# Design review: a nanobody against YlxR domain-containing protein

Target, YlxR domain-containing protein: MNTIKKTPQRTCVICRTVGSKRGLLRVVRTPEGHVQVDPSGRLSGRGAYLCREGRCLNMALKDNKIEHILKVKISPEDRESLKTAIGEYIKEQAVV

Starting nanobody, numbered sequentially along the chain shown: QVQLVESGGGLVQTGDSLRLSCAASGRTEGIQYLGWFRQAPGKERELVAAITILTDRTYYADFAKGRFTISRDNAKNMLYLRMSSLKPEDTAVYYCAASLKNHKKFPPENFDYWGQGTQVTVSS

Predicted starting complex, target first:
């Protein structure tokens, strides 16, 4: 009886809170070098995880932390797409 | 590559309901938005509804509000459009579309992949 069952855990790169993979938002650098939100969690590439709370999401957009963690310069097109996705997510939380 | 195949179109009467389906296959993991568009003869292709993958937030054209419902089944890679209270002006070819980028607006040029369309004809 030595089997340990663990749900995969990830840490928010902004606040360092530990959560499940599904409880955090994944941002990925694909092998092609594009940066995007990964809703399914199944996109190939290097990932960074964020709390789904607006404070952490806003801080991630303001700083170059995601570029540092993913070791990539985010193109203007990918930056705008990322801002749009995160902005919609923050707006949805404000309704609650 | 993403492949989109619509089905469920047909000839119906005014006031009827119809459910359109769209099967997505291929490299679907990158999809950020899914949508339904329609095009009547001699008119430009127009948005009917869109849904975001991240939040399942839905968007509807004014003519669709209250009559049409967009939904999806992630496990089956299916997108649906339930249409009710159909009118002759809803007669069009209906297209499923997918976008790999998050956009603030949903014009046709913001969608990267398209199905071949399914005809919906609503008679008087």
């Amino acid at each position: 009886m030595n089997t340990i069952k663990k749900t995969p855990q990830r840490t928010c790169v902004i606040c360092r809170t530990v959560g499940s993979k599904r409880g955090l938002l994944r941002v990925v650098r694909t092998p092609e070098g594009h940066v995007q939100v990964d809703p399914s969690g199944r996109l190939s590439g290097r990932g960074a995880y964020l709390c789904r709370e607006g404070r952490c999401l806003n801080m991630a957009l303001k700083d170059n932390k995601i570029e540092h963690i993913l070791k990539v310069k985010i193109s203007p097109e990918d930056r705008e797409s990322l801002k749009t996705a995160i902005g919609e997510y923050i707006k949805e939380q404000a309704v609650v | 590559q993403v492949q989109l195949v619509e089905s469920g179109g047909g000839l119906v009467q005014t006031g009827d309901s119809l459910r359109l389906s769209c099967a997505a296959s291929g490299r679907t993991e990158g999809i950020q938005y899914l949508g339904w568009f329609r095009q009547a003869p001699g008119k430009e292709r127009e948005l009917v509804a869109a849904i975001t993958i991240l939040t399942d937030r839905t968007y509807y054209a004014d003519f669709a509000k209250g009559r049409f419902t967009i939904s999806r089944d992630n496990a089956k890679n299916m997108l649906y459009l339930r249409m009710s209270s159909l009118k002759p002006e809803d007669t069009a070819v209906y297209y499923c579309a997918a976008s790999l980028k998050n956009h603030k607006k949903f014009p046709p040029e913001n969608f990267d992949y398209w199905g071949q369309g399914t005809q919906v004809t609503v008679s008087s």

Both the structures and the binding outcomes described here are computed, not measured, and should not be read as laboratory findings.

## The three binding loops

The first mutant carries E29N in the binder's CDR1, replacing an acidic side chain with a smaller, neutral, polar one. The model cannot place E29 reliably against the target, so its old contacts are unknown. In terms of binding the target, E29N presumably makes the binder inferior to the working design, which stays unchanged. N29 cannot be placed reliably either, so the contacts offer no explanation.

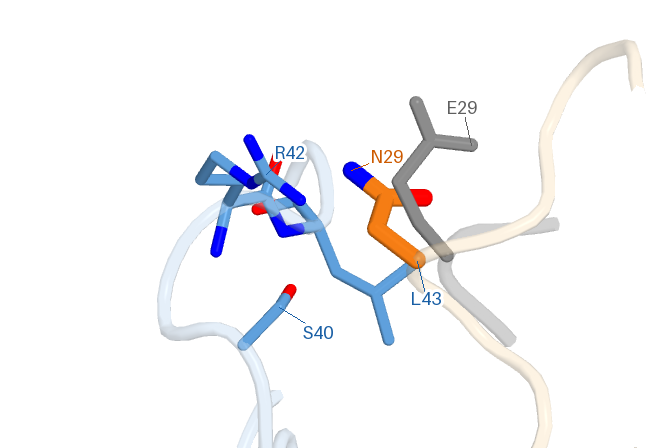
Close-up of E29N near target residues S40, R42 and L43, with the old side chain in gray, the new one in orange and the target in blue. Here and below, any dashes link polar atoms that lie close in one sampled model; the description keeps to bonds found in a majority of the models.

Next is CDR3, where K104Q trades a positive charge for a neutral amide. K104 also lacks a dependable modelled position. It is K104Q that is being evaluated, and the resulting binder is predicted to be looser than the working design, so K104 stays. Q104 has no trustworthy placement, but losing a positive charge may matter against a target helix rich in acids.

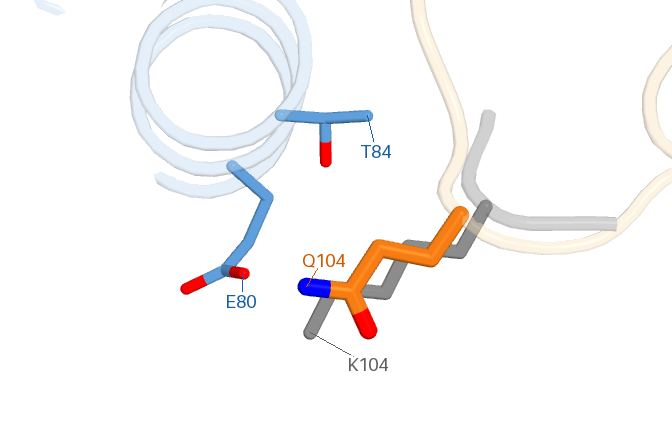
Close-up of K104Q near target residues E80 and T84.

In CDR2, R57F replaces a long, positively charged side chain with a flat, greasy ring. R57's contacts are likewise unresolved. R57F was evaluated for its effect on binding to the target, and the predicted call is unfavorable; R57 is kept. F57 has no reliable placement. Here too, the lost positive charge is a possible cause, not an established one.

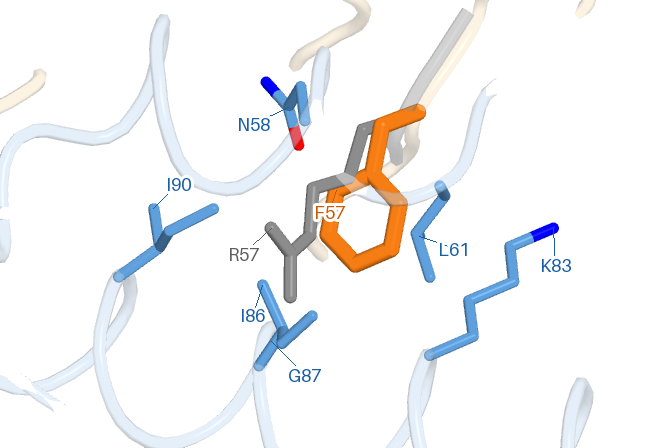
Close-up of R57F near target residues N58, L61, K83, I86, G87 and I90, with the old binder laid onto the new pose.

## CDR1, CDR3 and the middle of CDR2

This mutant combines three swaps: E29L and G30L in CDR1, and K101R in CDR3. None of the old residues has a dependable position at the interface. The interaction between the target and the E29L, G30L, K101R variant is predicted to benefit, and all three swaps are carried forward. L29 now rests against the target's R42 and L43. L30 also covers L43, while its backbone hydrogen-bonds to Q36. R101 lies along E77 and S81 and forms a salt bridge with D78. Greasy contact at L43 and opposite charges at D78 are plausible contributors, but the swaps came together and cannot be ranked.

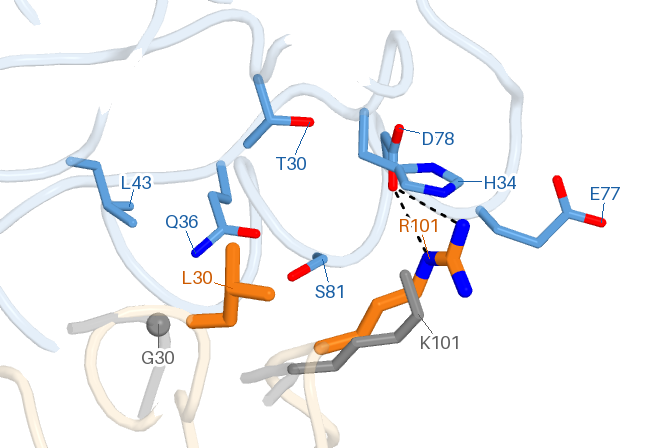
Close-up of K101R and G30L near target residues T30, H34, Q36, L43, E77, D78 and S81.

D56G removes an acidic side chain from CDR2. D56 has no steady contact with the target. The D56G variant is predicted to bind the target better, and G56 joins the working design. G56 touches nothing steadily either. Elsewhere, N102 gains a hydrogen bond to the target's S81, while Q32 loses one to the backbone of V37. Since CDR2 works close to the target's acidic E88, removing a negative charge may ease repulsion.

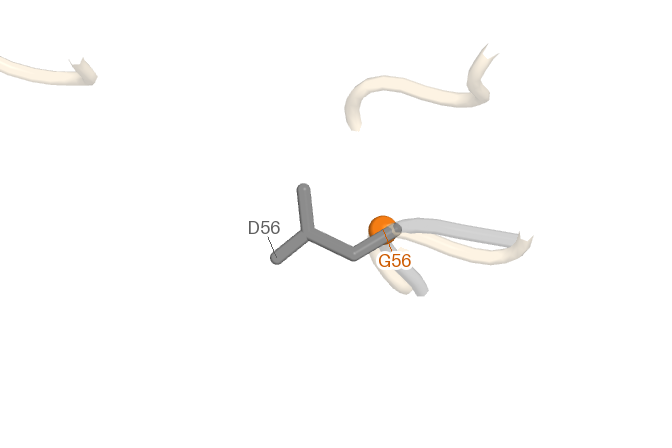
Close-up of D56G, with no target residue close enough to be drawn.

L29H returns to CDR1. L29 sits against the target's R42 and L43. In terms of binding the target, L29H presumably makes the binder far inferior to the working design, so L29 remains. The model no longer places residue 29 with confidence. Histidine's more polar ring may suit L43 less well than leucine does.

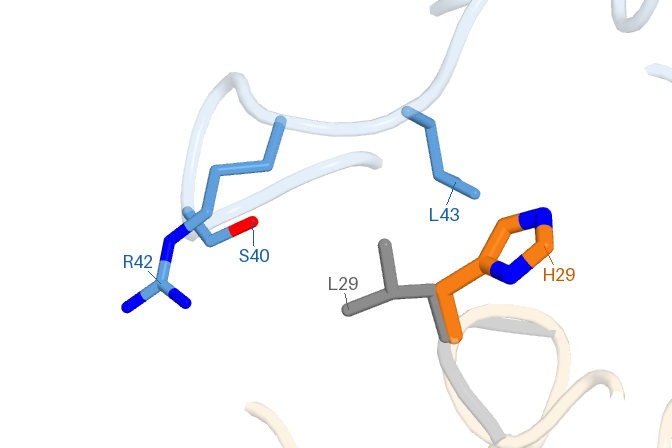
Close-up of L29H near target residues S40, R42 and L43, with the variant laid onto the earlier design's pose.

## CDR2 and CDR3 along the target helix

One mutant combines Y59F in CDR2 with R101L and K104Q in CDR3. Y59 hydrogen-bonds to the target's E88, R101 pairs with D78 and lies along E77 and S81, and K104 only grazes T84. It is this trio that is being evaluated, and the resulting binder is predicted to be much looser than the working design, which is retained. None of the new residues can be placed reliably. Together the swaps remove a hydroxyl and two positive charges facing an acidic helix, a likely handicap, though no single swap can be blamed.

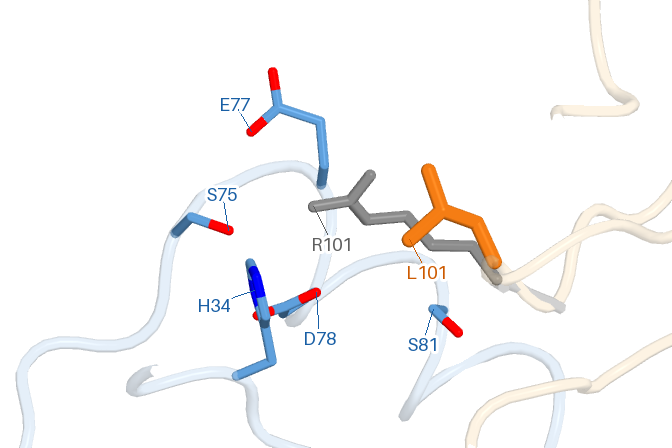
Close-up of R101L near target residues H34, S75, E77, D78 and S81, with the variant laid onto the earlier design's pose.

Another trio spans all three loops: L29F, L54I and R101S. L29 covers R42 and L43; L54 nestles among V37, P39, A85 and Y89; R101 holds its salt bridge with D78. The combination was evaluated for its effect on binding to the target, and the predicted call is strongly unfavorable. The working design stands. None of the three new residues has a trustworthy position. Serine cannot replace arginine's charge, which may contribute, but the swaps are not separated here.

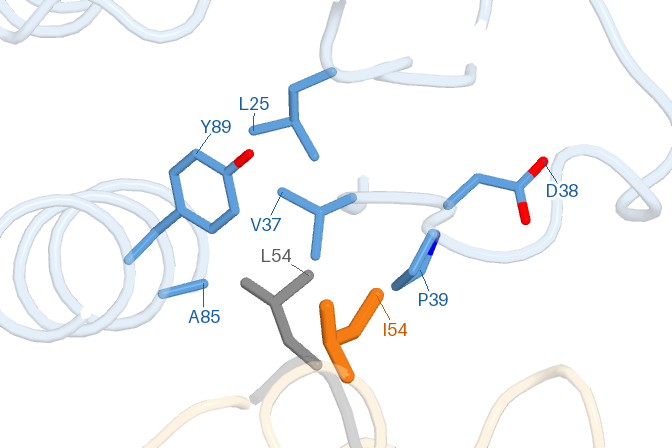
Close-up of L54I near target residues L25, V37, D38, P39, A85 and Y89, with the variant laid onto the earlier design's pose.

Y59N tests CDR2 by itself, replacing the tyrosine that hydrogen-bonds to E88. The interaction between the target and the Y59N variant is predicted to be essentially unaffected, and Y59 is kept. N59 makes no steady contact, and N102 loses its side-chain bond to S81. In return, Q32 bonds to the backbone of V37 and I53 rests against P39. These gains may offset the losses.

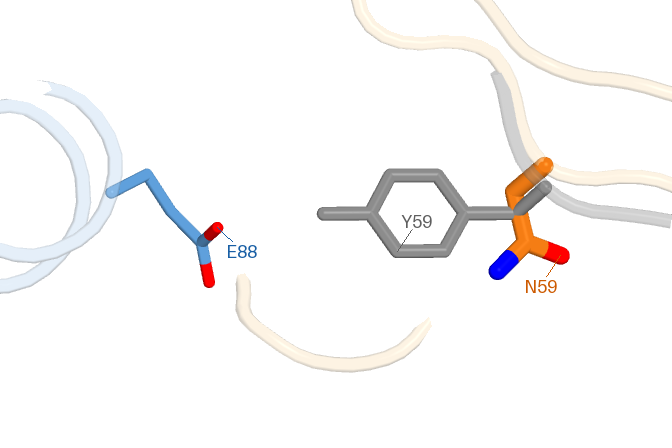
Close-up of Y59N near target residue E88.

In CDR3, N102Q lengthens the side chain but keeps its amide. N102 hydrogen-bonds to S81 through both backbone and side chain, and sits against S81, T84 and A85. The N102Q variant is predicted to bind the target worse, so N102 stays. Q102 keeps the backbone bond and its contact with T84 and A85, but loses the side-chain bond and close contact with S81. The extra length probably fits less neatly there.

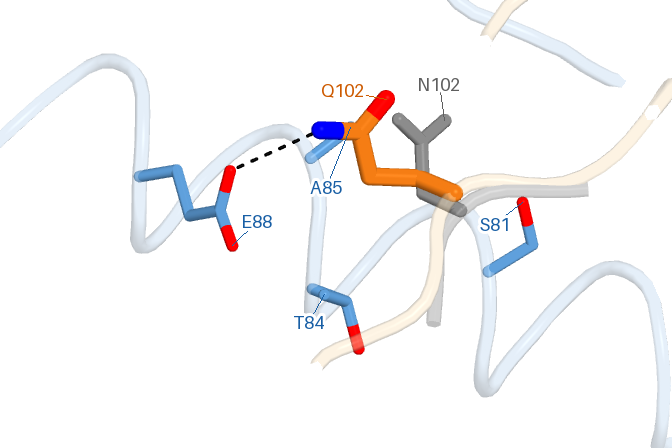
Close-up of N102Q near target residues S81, T84, A85 and E88.

## CDR1 and its neighbors

L29I and Q32N in CDR1 come together with N102H in CDR3. L29 covers R42 and L43, Q32 lies against Q36, and N102 makes its paired bonds to S81. In terms of binding the target, the three swaps presumably make the binder far inferior to the working design, which does not change. None of the new residues is placed dependably. The contacts cannot say which swap does the damage.

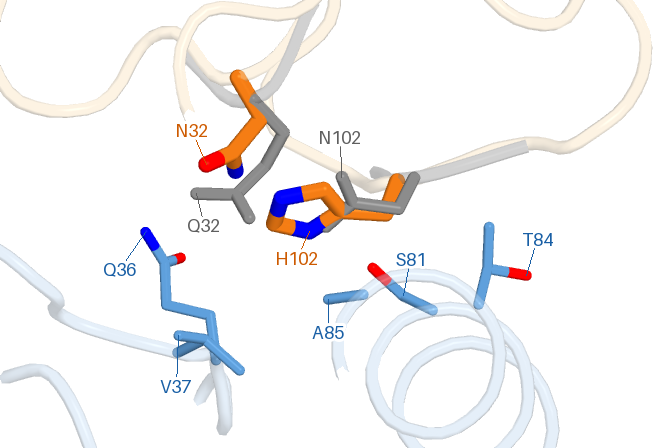
Close-up of N102H and Q32N near target residues Q36, V37, S81, T84 and A85.

Y33Q replaces a bulky aromatic residue in CDR1 with a slimmer polar one. Y33 makes only slight contact with T84 and E88. It is Y33Q that is being evaluated, and the resulting binder is predicted to be much tighter than the working design, so Q33 is carried forward. Q33 itself has no steady contact. Around it, Q32 bonds to the backbone of V37, I53 reaches P39 and R57 reaches E92, while N102 gives up its side-chain bond to S81. Less bulk at position 33 may let the neighboring loops settle better.

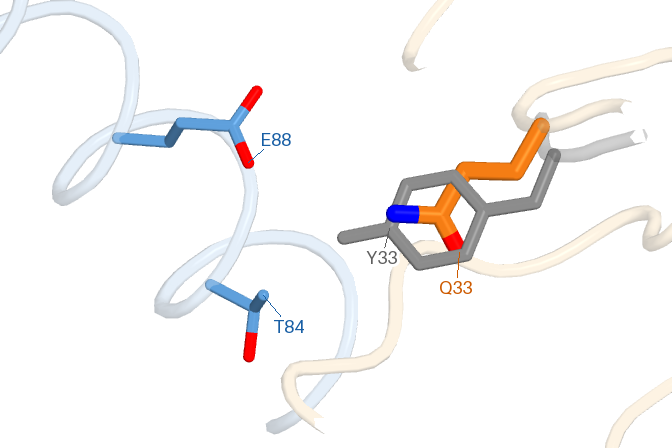
Close-up of Y33Q near target residues T84 and E88.

## Around the greasy pocket and the loop ends

L54I changes only the branching of a greasy CDR2 side chain. L54 touches V37, P39, A85 and Y89. L54I was evaluated for its effect on binding to the target, and the predicted call is unfavorable; L54 stays. I54 keeps V37, P39 and Y89 and adds L25, but loses A85. Isoleucine's different shape probably fills this pocket less well.

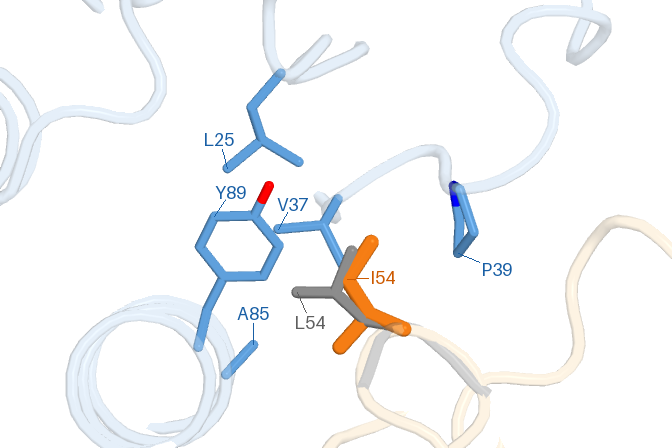
Close-up of L54I near target residues L25, V37, P39, A85 and Y89.

The next mutant joins L29E in CDR1 with R101H and N102H in CDR3. L29 covers R42 and L43, R101 pairs with D78, and N102 bonds to S81 through its backbone. The interaction between the target and this variant is predicted to suffer badly, and the working design is kept. E29 gains a salt bridge with R42, and H102 keeps N102's contacts. However, H101 loses the salt bridge with D78, L30 loses Q36 and L43, and Q32 loses Q36. These losses may outweigh the new salt bridge, but the swaps cannot be told apart.

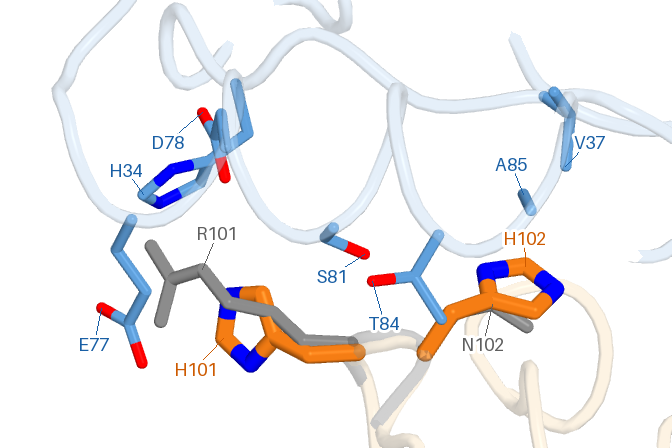
Close-up of N102H and R101H near target residues H34, V37, E77, D78, S81, T84 and A85.

L29K places a positive charge in CDR1, where L29 lies against R42 and L43. The L29K variant is predicted to bind the target about as well, and L29 is retained. K29 touches the same two residues. Lysine's long hydrocarbon stretch can plausibly stand in for leucine, despite the like charge on R42.

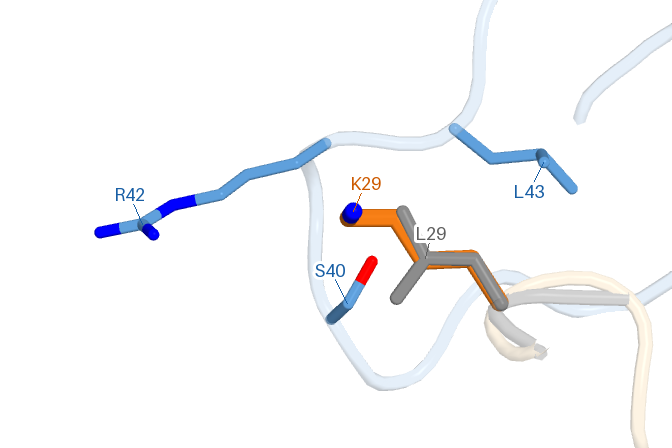
Close-up of L29K near target residues S40, R42 and L43.

R57H and Y59N in CDR2 are combined with R101Y in CDR3. R57 lies along E88 and E92 and forms a salt bridge with E92; Y59 bonds to E88; R101 pairs with D78. In terms of binding the target, the trio presumably makes the binder far inferior to the working design, which remains in place. H57 keeps E88 but loses E92, N59 has no steady contact, and Y101 touches E77, D78 and S81 without a salt bridge. Losing two salt bridges to an acidic helix is a likely cause, though the swaps are not separated.

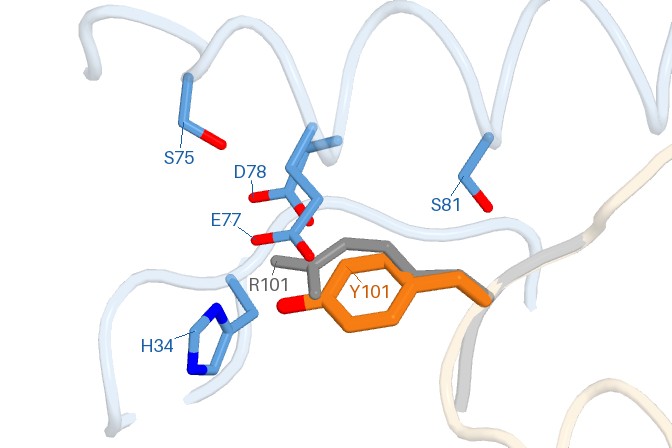
Close-up of R101Y near target residues H34, S75, E77, D78 and S81.

The overall best design by prediction carries E29L, G30L, K101R, D56G and Y33Q, and is expected to bind far better than the start: QVQLVESGGGLVQTGDSLRLSCAASGRTLLIQQLGWFRQAPGKERELVAAITILTGRTYYADFAKGRFTISRDNAKNMLYLRMSSLKPEDTAVYYCAASLRNHKKFPPENFDYWGQGTQVTVSS

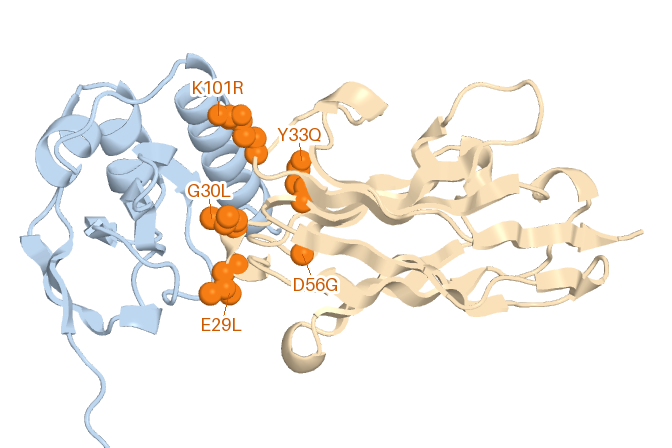
The whole final complex, with the target in pale blue, the binder in pale orange and the side chains that differ from the start as orange spheres.

## What this target wants from a binder

The predictions favor three zones of contact. In CDR1, position 29 wants a side chain that can lie along the target's R42 and L43: leucine and lysine serve about equally, while histidine is much worse. L30 adds greasy cover at L43 and a backbone bond to Q36, though its own contribution is never isolated. A slim polar residue is favored over tyrosine at 33, even though neither makes much contact.

In CDR2, leucine is preferred to isoleucine at 54, in the pocket formed by V37, P39, A85 and Y89. T52 and T55 hydrogen-bond to E88, and R57 pairs with E92, so small polar and positively charged side chains look suited to this acidic stretch. Glycine is favored over aspartate at 56. Y59 also bonds to E88, but asparagine there costs little when tested alone.

In CDR3, arginine at 101 matches D78, and every mutant that removes it fares much worse, always alongside other swaps. N102 fits S81 better than the longer glutamine does. The features to avoid are extra length at 102, a changed shape at 54 and, more tentatively, loss of positive charge at 57 and 101.